Researcher: A tryptophan on one of the target's helices, with arginines close by, marks this site. The target is an AAA family ATPase from Massilia, possibly just one domain, and the binder is a 71-residue minibinder.

Target sequence: MTLVCLLGRHGSGKSTIGADLVPHGFQHTSVGVLRRLAKASQFPVDVPAALMMAMRRERAGSPMSALTAQKLVDHAAASPKAVLDGFPSSVEHLALLPAHTVFCVVWTPAKLRLQRLKHRSDTTKRVWTPGLHSEREATLPVLLWTLRRTRRCIFVSNSSTPRDAVIKMLEKLGAT

Starting binder: MIEKLKKIMKKYFKDIYELMLGNPELVTFSKEEAEEFLKEDKELMKYILKKYEKGNKTFFDKLMAIDKEDN

Co-folded model of the target and the binder:
């Protein structure tokens, strides 16, 4: 069983990389998608109803509760190969992840990230505050501080295409 | 307190720099990309340190707790 967690700043392309892993046999679970579906009471057939109900109770802007996080991890771990995008989002989540979990830090140059975020705001009418830094982005260095000594971390550049990033990521996953 | 945080930040960047540059089997970055990642991360941490100086301590309280656990 293989479990990968995608980490990275907002706009780094985590969800696209997660989707591009699916042809390689990965079950991709996007926390952002599940949160939106749960709020709309649209429960996907392939996601346990208990997880969707727990997601619906989660407060926007807060880290996922331990109860919901455990259900999410259990869902991912039921697949032979799984990738989580949007989780973990706090240090307290790390204890719920199996010891063999691999953490992929996805990075895209800041210019490309800002262009992506601006485009997303223009097309989805989501609120976006211009700027490179926010307190929400501080979660990544906090997670890395903990993970650097305790878990396998892979650093993946998404500066060209997500397909290229996925190919290189899979090569590093195999090279352990 | 601020000096403790600065020491933790210096250790963080040293450790991440060594992780990335000392373990090419873990990295798809070029050297230039690794340097850009680290520079951006350093700028973020400086931004957060300014918030701490104005009373927002949540991030650094967590970082301090993790550093204590490492020791």
């Amino acid at each position: 069983m293989t479990l990968v967690c995608l980490l990275g700043r907002h706009g780094s392309g985590k969800s696209t990389i997660g989707a591009d892993l699916v042809p390689h046999g990965f079950q991709h679970t996007s926390v952002g998608v599940l949160r939106r579906l749960a709020k709309a009471s649209q429960f996907p057939v392939d996601v346990p109803a208990a997880l969707m109900m727990a997601m619906r109770r989660e407060r926007a802007g807060s880290p996922m509760s331990a109860l919901t996080a455990q259900k999410l991890v259990d869902h991912a771990a039921a697949s032979p190969k799984a990738v989580l995008d949007g989780f973990p989002s706090s240090v307290e989540h790390l204890a719920l992840l199996p010891a063999h979990t691999v953490f992929c830090v996805v990075w895209t140059p800041a210019k490309l990230r800002l262009q992506r975020l601006k485009h997303r705001s223009d097309t989805t009418k989501r609120v976006w505050t211009p700027g490179l830094h926010s307190e929400r982005e501080a979660t990544l260095p906090v997670l890395l501080w903990t993970l650097r000594r305790t878990r396998r971390c892979i650093f993946v550049s998404n500066s060209s295409t997500p397909r290229d990033a996925v190919i290189k990521m899979l090569e590093k996953l195999g090279a352990t | 307190m601020i000096e403790k945080l600065k020491k933790i930040m210096k250790k963080y960047f040293k450790d991440i720099y060594e992780l990335m540059l000392g373990n090419p089997e873990l990295v798809t970055f070029s050297k230039e990309e690794a340097e850009e990642f680290l520079k951006e991360d350093k700028e973020l941490m400086k931004y957060i340190l300014k918030k701490y100086e104005k009373g927002n301590k949540t991030f650094f309280d967590k970082l301090m707790a993790i550093d204590k656990e490492d020791n």

Modeller: That tryptophan is the target's Trp145, and the site extends to the strands bearing its Trp107 and Phe155. Every structure and outcome here is a computer prediction, with nothing measured. Each variant is compared with the baseline, the best design so far.

Researcher: In the binder's second helix, p.Phe37Glu would impair recognition of the target. True?

Modeller: True, predicted recognition is severely impaired. Phe37 rests against the target's Val105, Trp107 and Phe155, and with glutamate the model finds no reliable binding arrangement. Burying a charge in that hydrophobic patch is probably too costly.

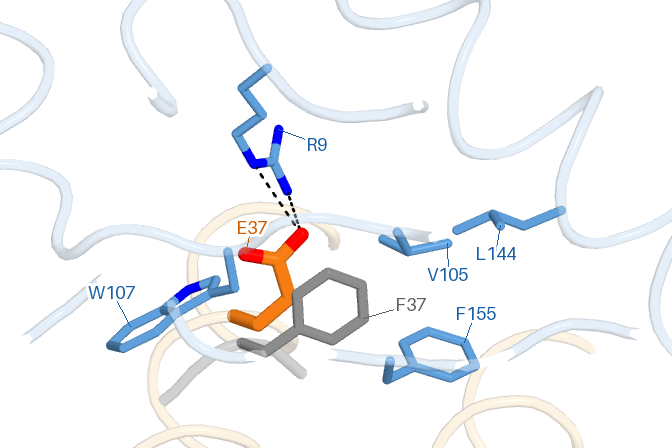
The binder's p.Phe37Glu near target Val105, Trp107 and Phe155, with the old side chain gray, the new one orange and target residues blue. In every panel, a dashed line is a polar contact in that particular model; only those that persist from model to model count as bonds in the text.

Researcher: Is p.Leu26Lys, in the binder's first loop, a favourable change?

Modeller: It is predicted to be neutral. Leu26 makes a backbone hydrogen bond with the target's Phe155, whereas lysine only grazes target Lys172. Binder Asp15 gains a hydrogen bond to target Trp145, which may compensate. The baseline stays.

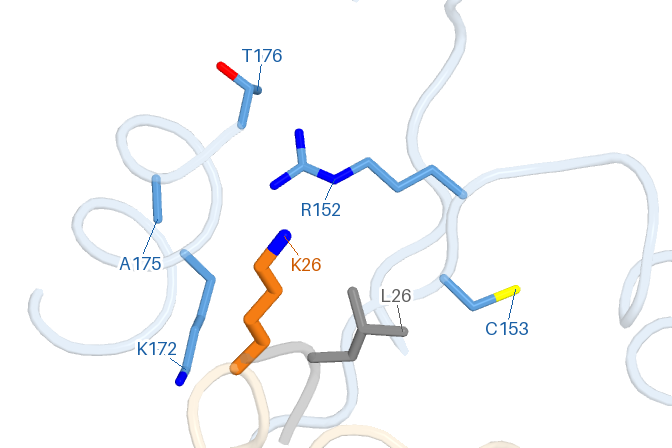
The p.Leu26Lys mutation near target Arg152, Cys153 and Lys172.

Researcher: Is p.Ile16Asn, in the first helix, expected to keep, gain or lose binding?

Modeller: It is expected to lose binding. Ile16 leans on the target's Arg148, while asparagine finds no lasting partner. A small polar group presumably cannot replace that nonpolar contact, so isoleucine stays.

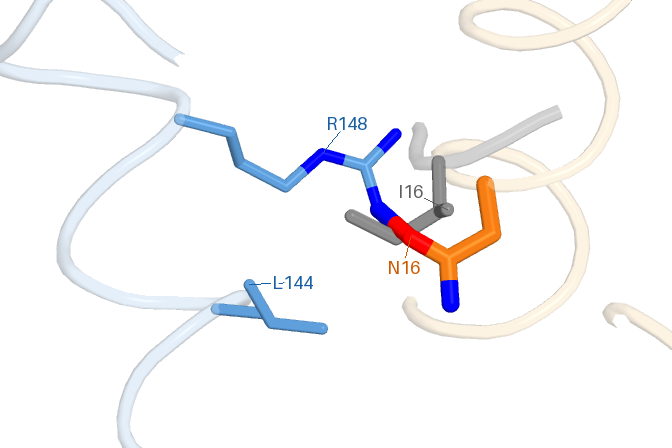
The p.Ile16Asn mutation beside target Leu144 and Arg148.

Researcher: In the second helix, p.Leu44Tyr would impair recognition. True?

Modeller: Not true; predicted recognition stays steady. Leu44 touches the target's His133, Glu137 and Pro141. Tyrosine trades Pro141 for target Arg9 and Ala138, so there seems to be room for a ring but no benefit.

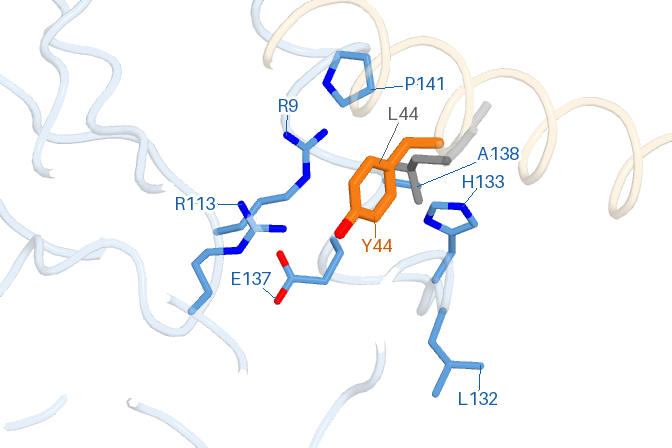
The p.Leu44Tyr mutation among target Arg9, His133, Glu137, Ala138 and Pro141.

Researcher: Is p.Leu26Lys + p.Val27Ser + p.Tyr47Lys favourable?

Modeller: Neither favourable nor harmful, by prediction. This time Lys26 keeps the backbone bond to the target's Phe155, but Ser27 only brushes the ring that valine lay against. In the second helix, Lys47 loses tyrosine's contacts with target His133 and Ser134. New salt bridges elsewhere may offset this. The starting design remains the baseline.

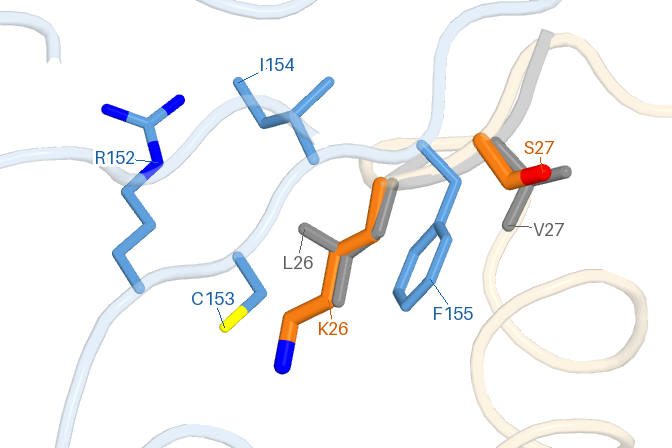
The p.Leu26Lys and p.Val27Ser mutations beside target Arg152 through Phe155.

Researcher: Should p.Lys51Phe, late in the second helix, keep, gain or lose binding?

Modeller: It is predicted to keep it. Lysine and phenylalanine both lie against the target's Glu135, and an acidic neighbour probably offers a ring little. It is not adopted.

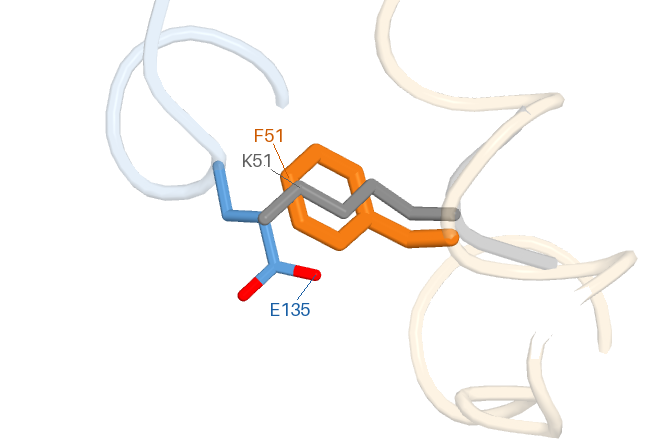
The p.Lys51Phe mutation beside target Glu135.

Researcher: In the loop before the third helix, p.Asn56Asp would impair recognition. True?

Modeller: Not true; predicted recognition improves. Asn56 hydrogen-bonds to the target's Glu135, and aspartate replaces that bond with neighbouring negative charges, so the local contacts do not explain the gain. Farther off, binder Asp15 gains a hydrogen bond to target Trp145 and binder Ile16 shifts from target Arg148 to Leu144, though similar shifts accompanied the neutral p.Leu26Lys. This variant becomes the baseline.

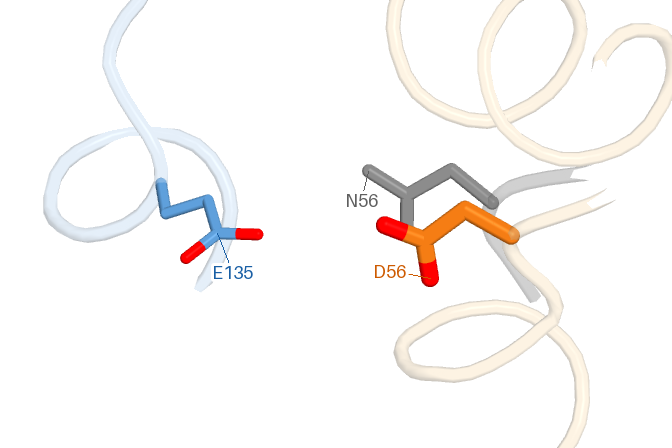
The p.Asn56Asp mutation beside target Glu135.

Researcher: Is p.Glu33Tyr + p.Glu40Asn + p.Phe59Ser a favourable change?

Modeller: No, the prediction is strongly unfavourable. In the second helix, Tyr33 still touches the target's Trp107 but loses glutamate's hydrogen bonds to Ser157 and Ser159. Asn40 bonds to target Arg9, giving up a salt bridge to Arg113 and hydrogen bonds to Trp107 and the Ala110 backbone. In the third helix, Ser59 hardly reaches the target, where phenylalanine covered Glu135 and Ala138. Any of these losses could contribute.

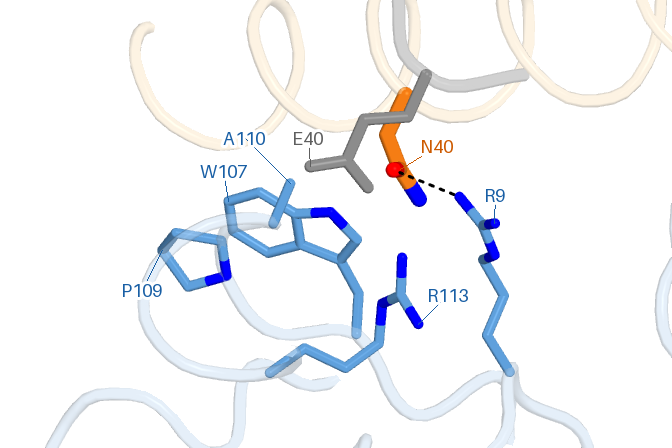
The p.Glu40Asn mutation among target Arg9, Trp107, Ala110 and Arg113.

Researcher: Is p.Leu26Asn expected to keep, gain or lose binding?

Modeller: It is expected to gain binding. Leucine offered a backbone bond to the target's Phe155; asparagine instead hydrogen-bonds to target Arg152 and nestles against it and Ile154. Binder Thr28 loses its bonds to the target backbone, yet the balance improves. A neutral amide may suit the arginine better than either leucine or the positively charged lysine. Asn26 joins Asp56 in the baseline.

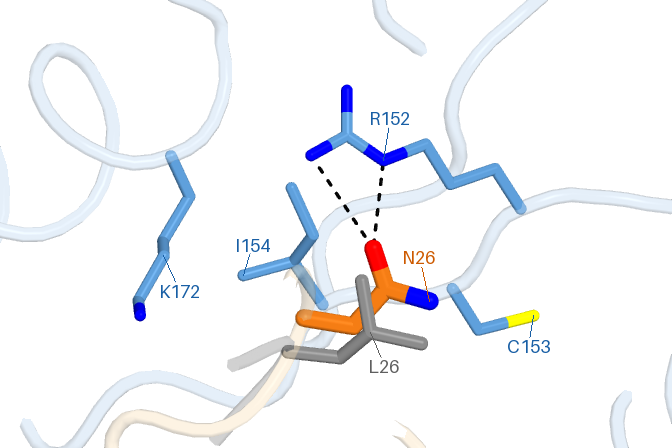
The p.Leu26Asn mutation near target Arg152, Cys153 and Ile154.

Researcher: In the third helix, p.Asp67Tyr would impair recognition. True?

Modeller: Not true; modelled recognition holds steady. Both side chains touch the target's Trp145, and the added ring brings no evident advantage, so aspartate stays.

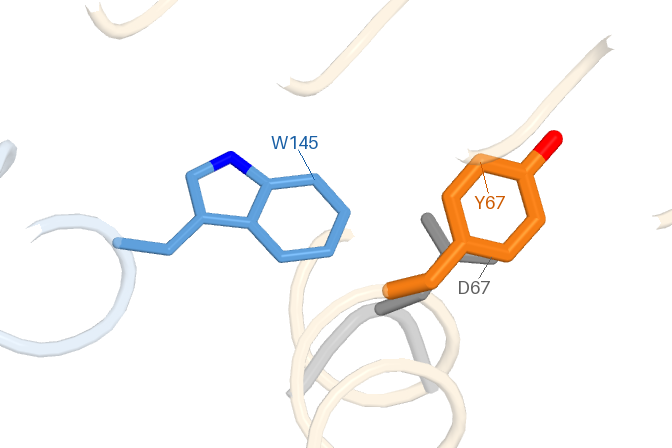
The p.Asp67Tyr mutation beside target Trp145.

Researcher: Is p.Met20Ile + p.Ile48Glu + p.Asn71Gln favourable?

Modeller: Yes, it is predicted to be favourable. In the first helix, Ile20 keeps methionine's contact with the target's Phe155. In the second, Glu48 largely withdraws from target Ala138, and the terminal residue 71 has no stable contact either way. Binder Asn26 and Thr28 now pair with the backbone of Phe155, and binder Val27 returns to its ring. That restored pairing may explain the gain, but no single mutation can be credited. All three enter the baseline.

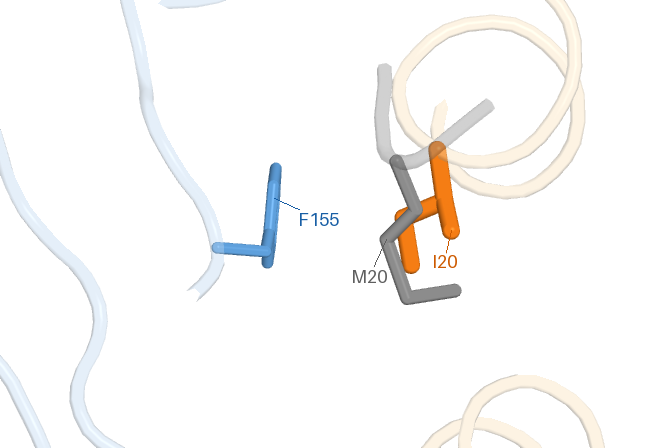
The p.Met20Ile mutation beside target Phe155.

Researcher: Should p.Leu19Phe, in the first helix, keep, gain or lose binding?

Modeller: It should keep it, by prediction. Leucine touches the target's Phe155, and phenylalanine also reaches Arg148 and Cys153. The wider contact brings no clear gain, so leucine appears sufficient and stays.

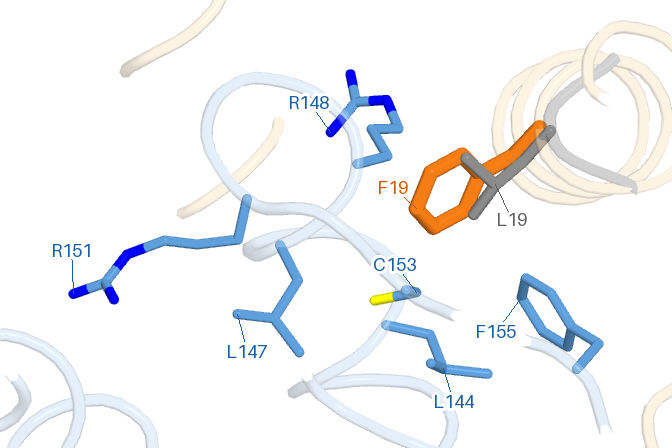
The p.Leu19Phe mutation near target Arg148, Cys153 and Phe155.

Researcher: In the first loop, p.Val27Ile would impair recognition. True?

Modeller: Not true; predicted recognition is about the same. Isoleucine loses valine's contact with the target's Phe155 but keeps the backbone hydrogen bond to target Lys172. The side chain seems to matter little here, and the baseline stands.

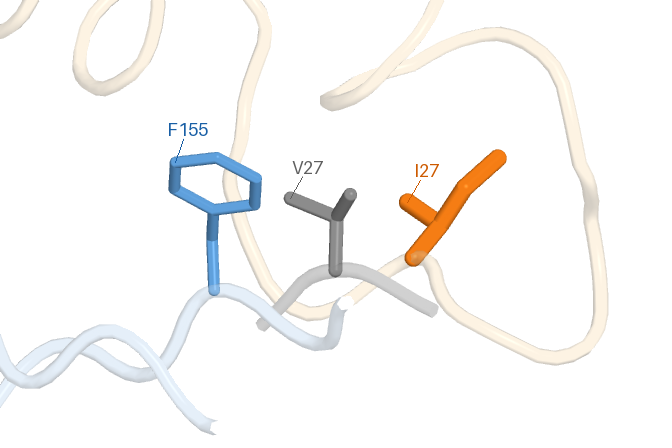
The p.Val27Ile mutation beside target Phe155.

Researcher: Is p.Asp15Glu + p.Glu40Gln + p.Lys62Tyr a favourable change?

Modeller: No, it is predicted to be unfavourable. Glu15 keeps the salt bridges to the target's Arg148 and Arg149 but loses the hydrogen bond to Trp145. Gln40 still bonds to target Trp107, but forfeits salt bridges to Arg9 and Arg113 and the bond to the Ala110 backbone. In the third helix, Tyr62 stays against target Val142 and adds a hydrogen bond to Glu92. Both variants that neutralise Glu40 fare worse, which suggests its charge matters, though neither isolates it.

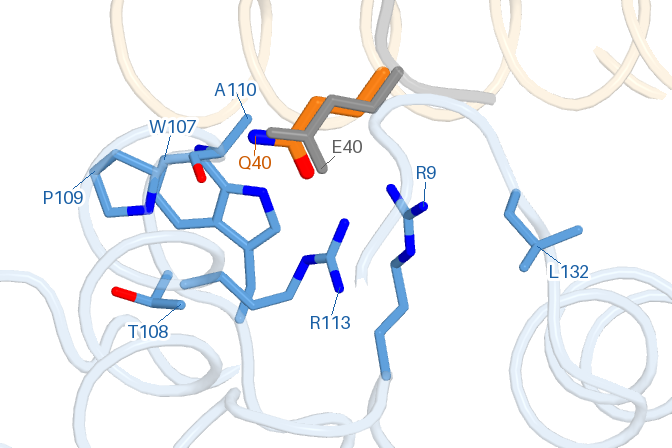
The p.Glu40Gln mutation among target Arg9, Trp107, Ala110 and Arg113.

Researcher: Is p.Ile16Met expected to keep, gain or lose binding?

Modeller: It is expected to keep it. Methionine meets the target's Leu144 just as isoleucine now does. Given the loss with asparagine, nonpolar character probably matters more here than exact shape. Isoleucine stays.

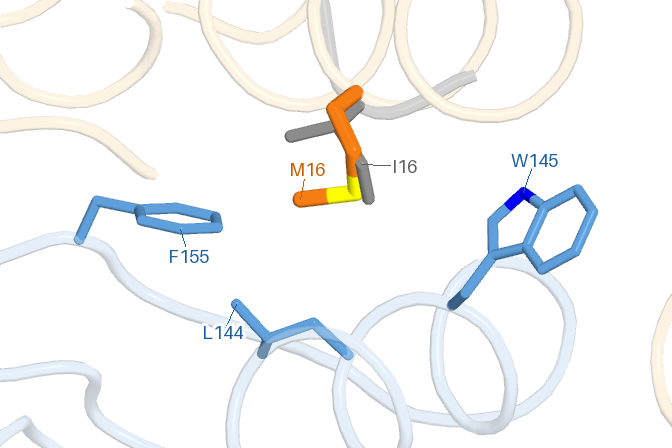
The p.Ile16Met mutation near target Leu144, Trp145 and Phe155.

Researcher: The combination p.Glu36Ser + p.Glu43Arg + p.Ile66Val would impair recognition. True?

Modeller: Not true; computed recognition stays level. In the second helix, Ser36 still touches the target's Trp107, while Arg43 loses what was only a glancing contact with His133. In the third, Val66 keeps target Trp145 but lets go of Val142. These look like tolerant positions, and the baseline is unchanged.

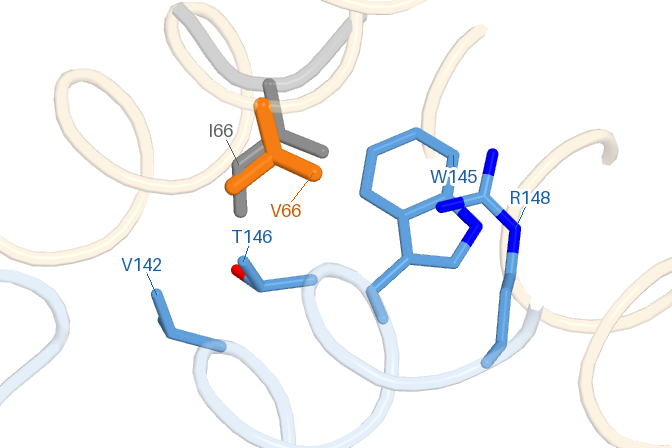
The p.Ile66Val mutation near target Val142 and Trp145.

Researcher: Is p.Leu63Arg, in the third helix, favourable?

Modeller: No, it is predicted to be very unfavourable. Leu63 sits against the target's Val142 and Trp145. Arginine leaves the tryptophan, forming a salt bridge with target Glu135 and a hydrogen bond to Thr139, while binder Lys11 and Asp15 also lose Trp145. The new polar bonds apparently cannot repay disrupting the cluster around that ring.

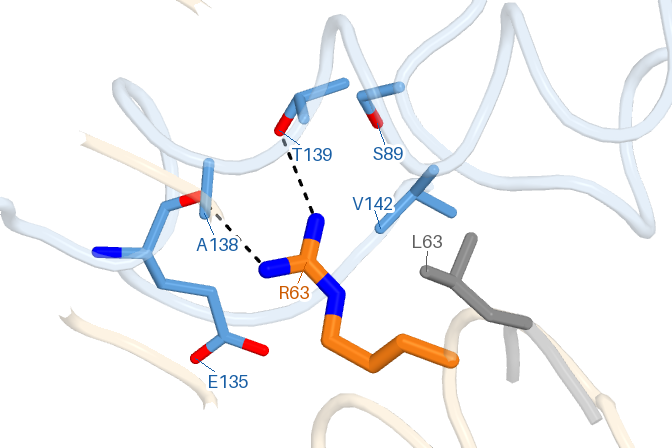
The p.Leu63Arg mutation near target Glu135, Thr139 and Val142, with the old binder overlaid on the new pose.

Researcher: Which design comes out best overall?

Modeller: The one carrying p.Met20Ile + p.Leu26Asn + p.Ile48Glu + p.Asn56Asp + p.Asn71Gln. Its predicted binding is far better than the starting design's, and its interface is modelled with confidence.

Final binder: MIEKLKKIMKKYFKDIYELILGNPENVTFSKEEAEEFLKEDKELMKYELKKYEKGDKTFFDKLMAIDKEDQ

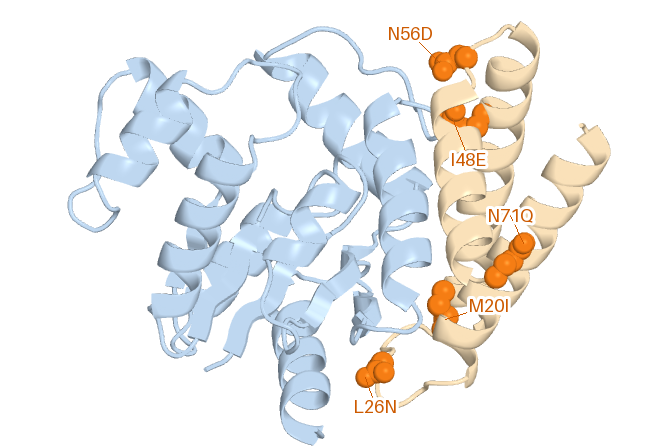
The final complex, with the target pale blue, the binder pale orange and the side chains that differ from the start as orange spheres.

Researcher: What does this target want from a binder?

Modeller: The predictions favour covering two hydrophobic patches. One takes the binder's aromatic Phe37, with Phe29 alongside, against the target's Val105, Trp107 and Phe155. The other takes the binder's aliphatic Leu63 against target Val142 and Trp145, with a nonpolar binder residue 16 near target Leu144.

They also favour an amide at binder position 26 facing target Arg152, in a loop that pairs with the backbone of target Phe155. Less certainly, they favour the binder's acids: Asp15 by target Arg148 and Arg149, Glu33 by Ser157 and Ser159, and Glu40 by Arg9 and Arg113. Binder Asp56 helps for unclear reasons.

They argue against a charge at binder positions 37 or 63 and a small polar residue at 16, and show no clear reward for aromatic rings at 19, 44, 51 or 67.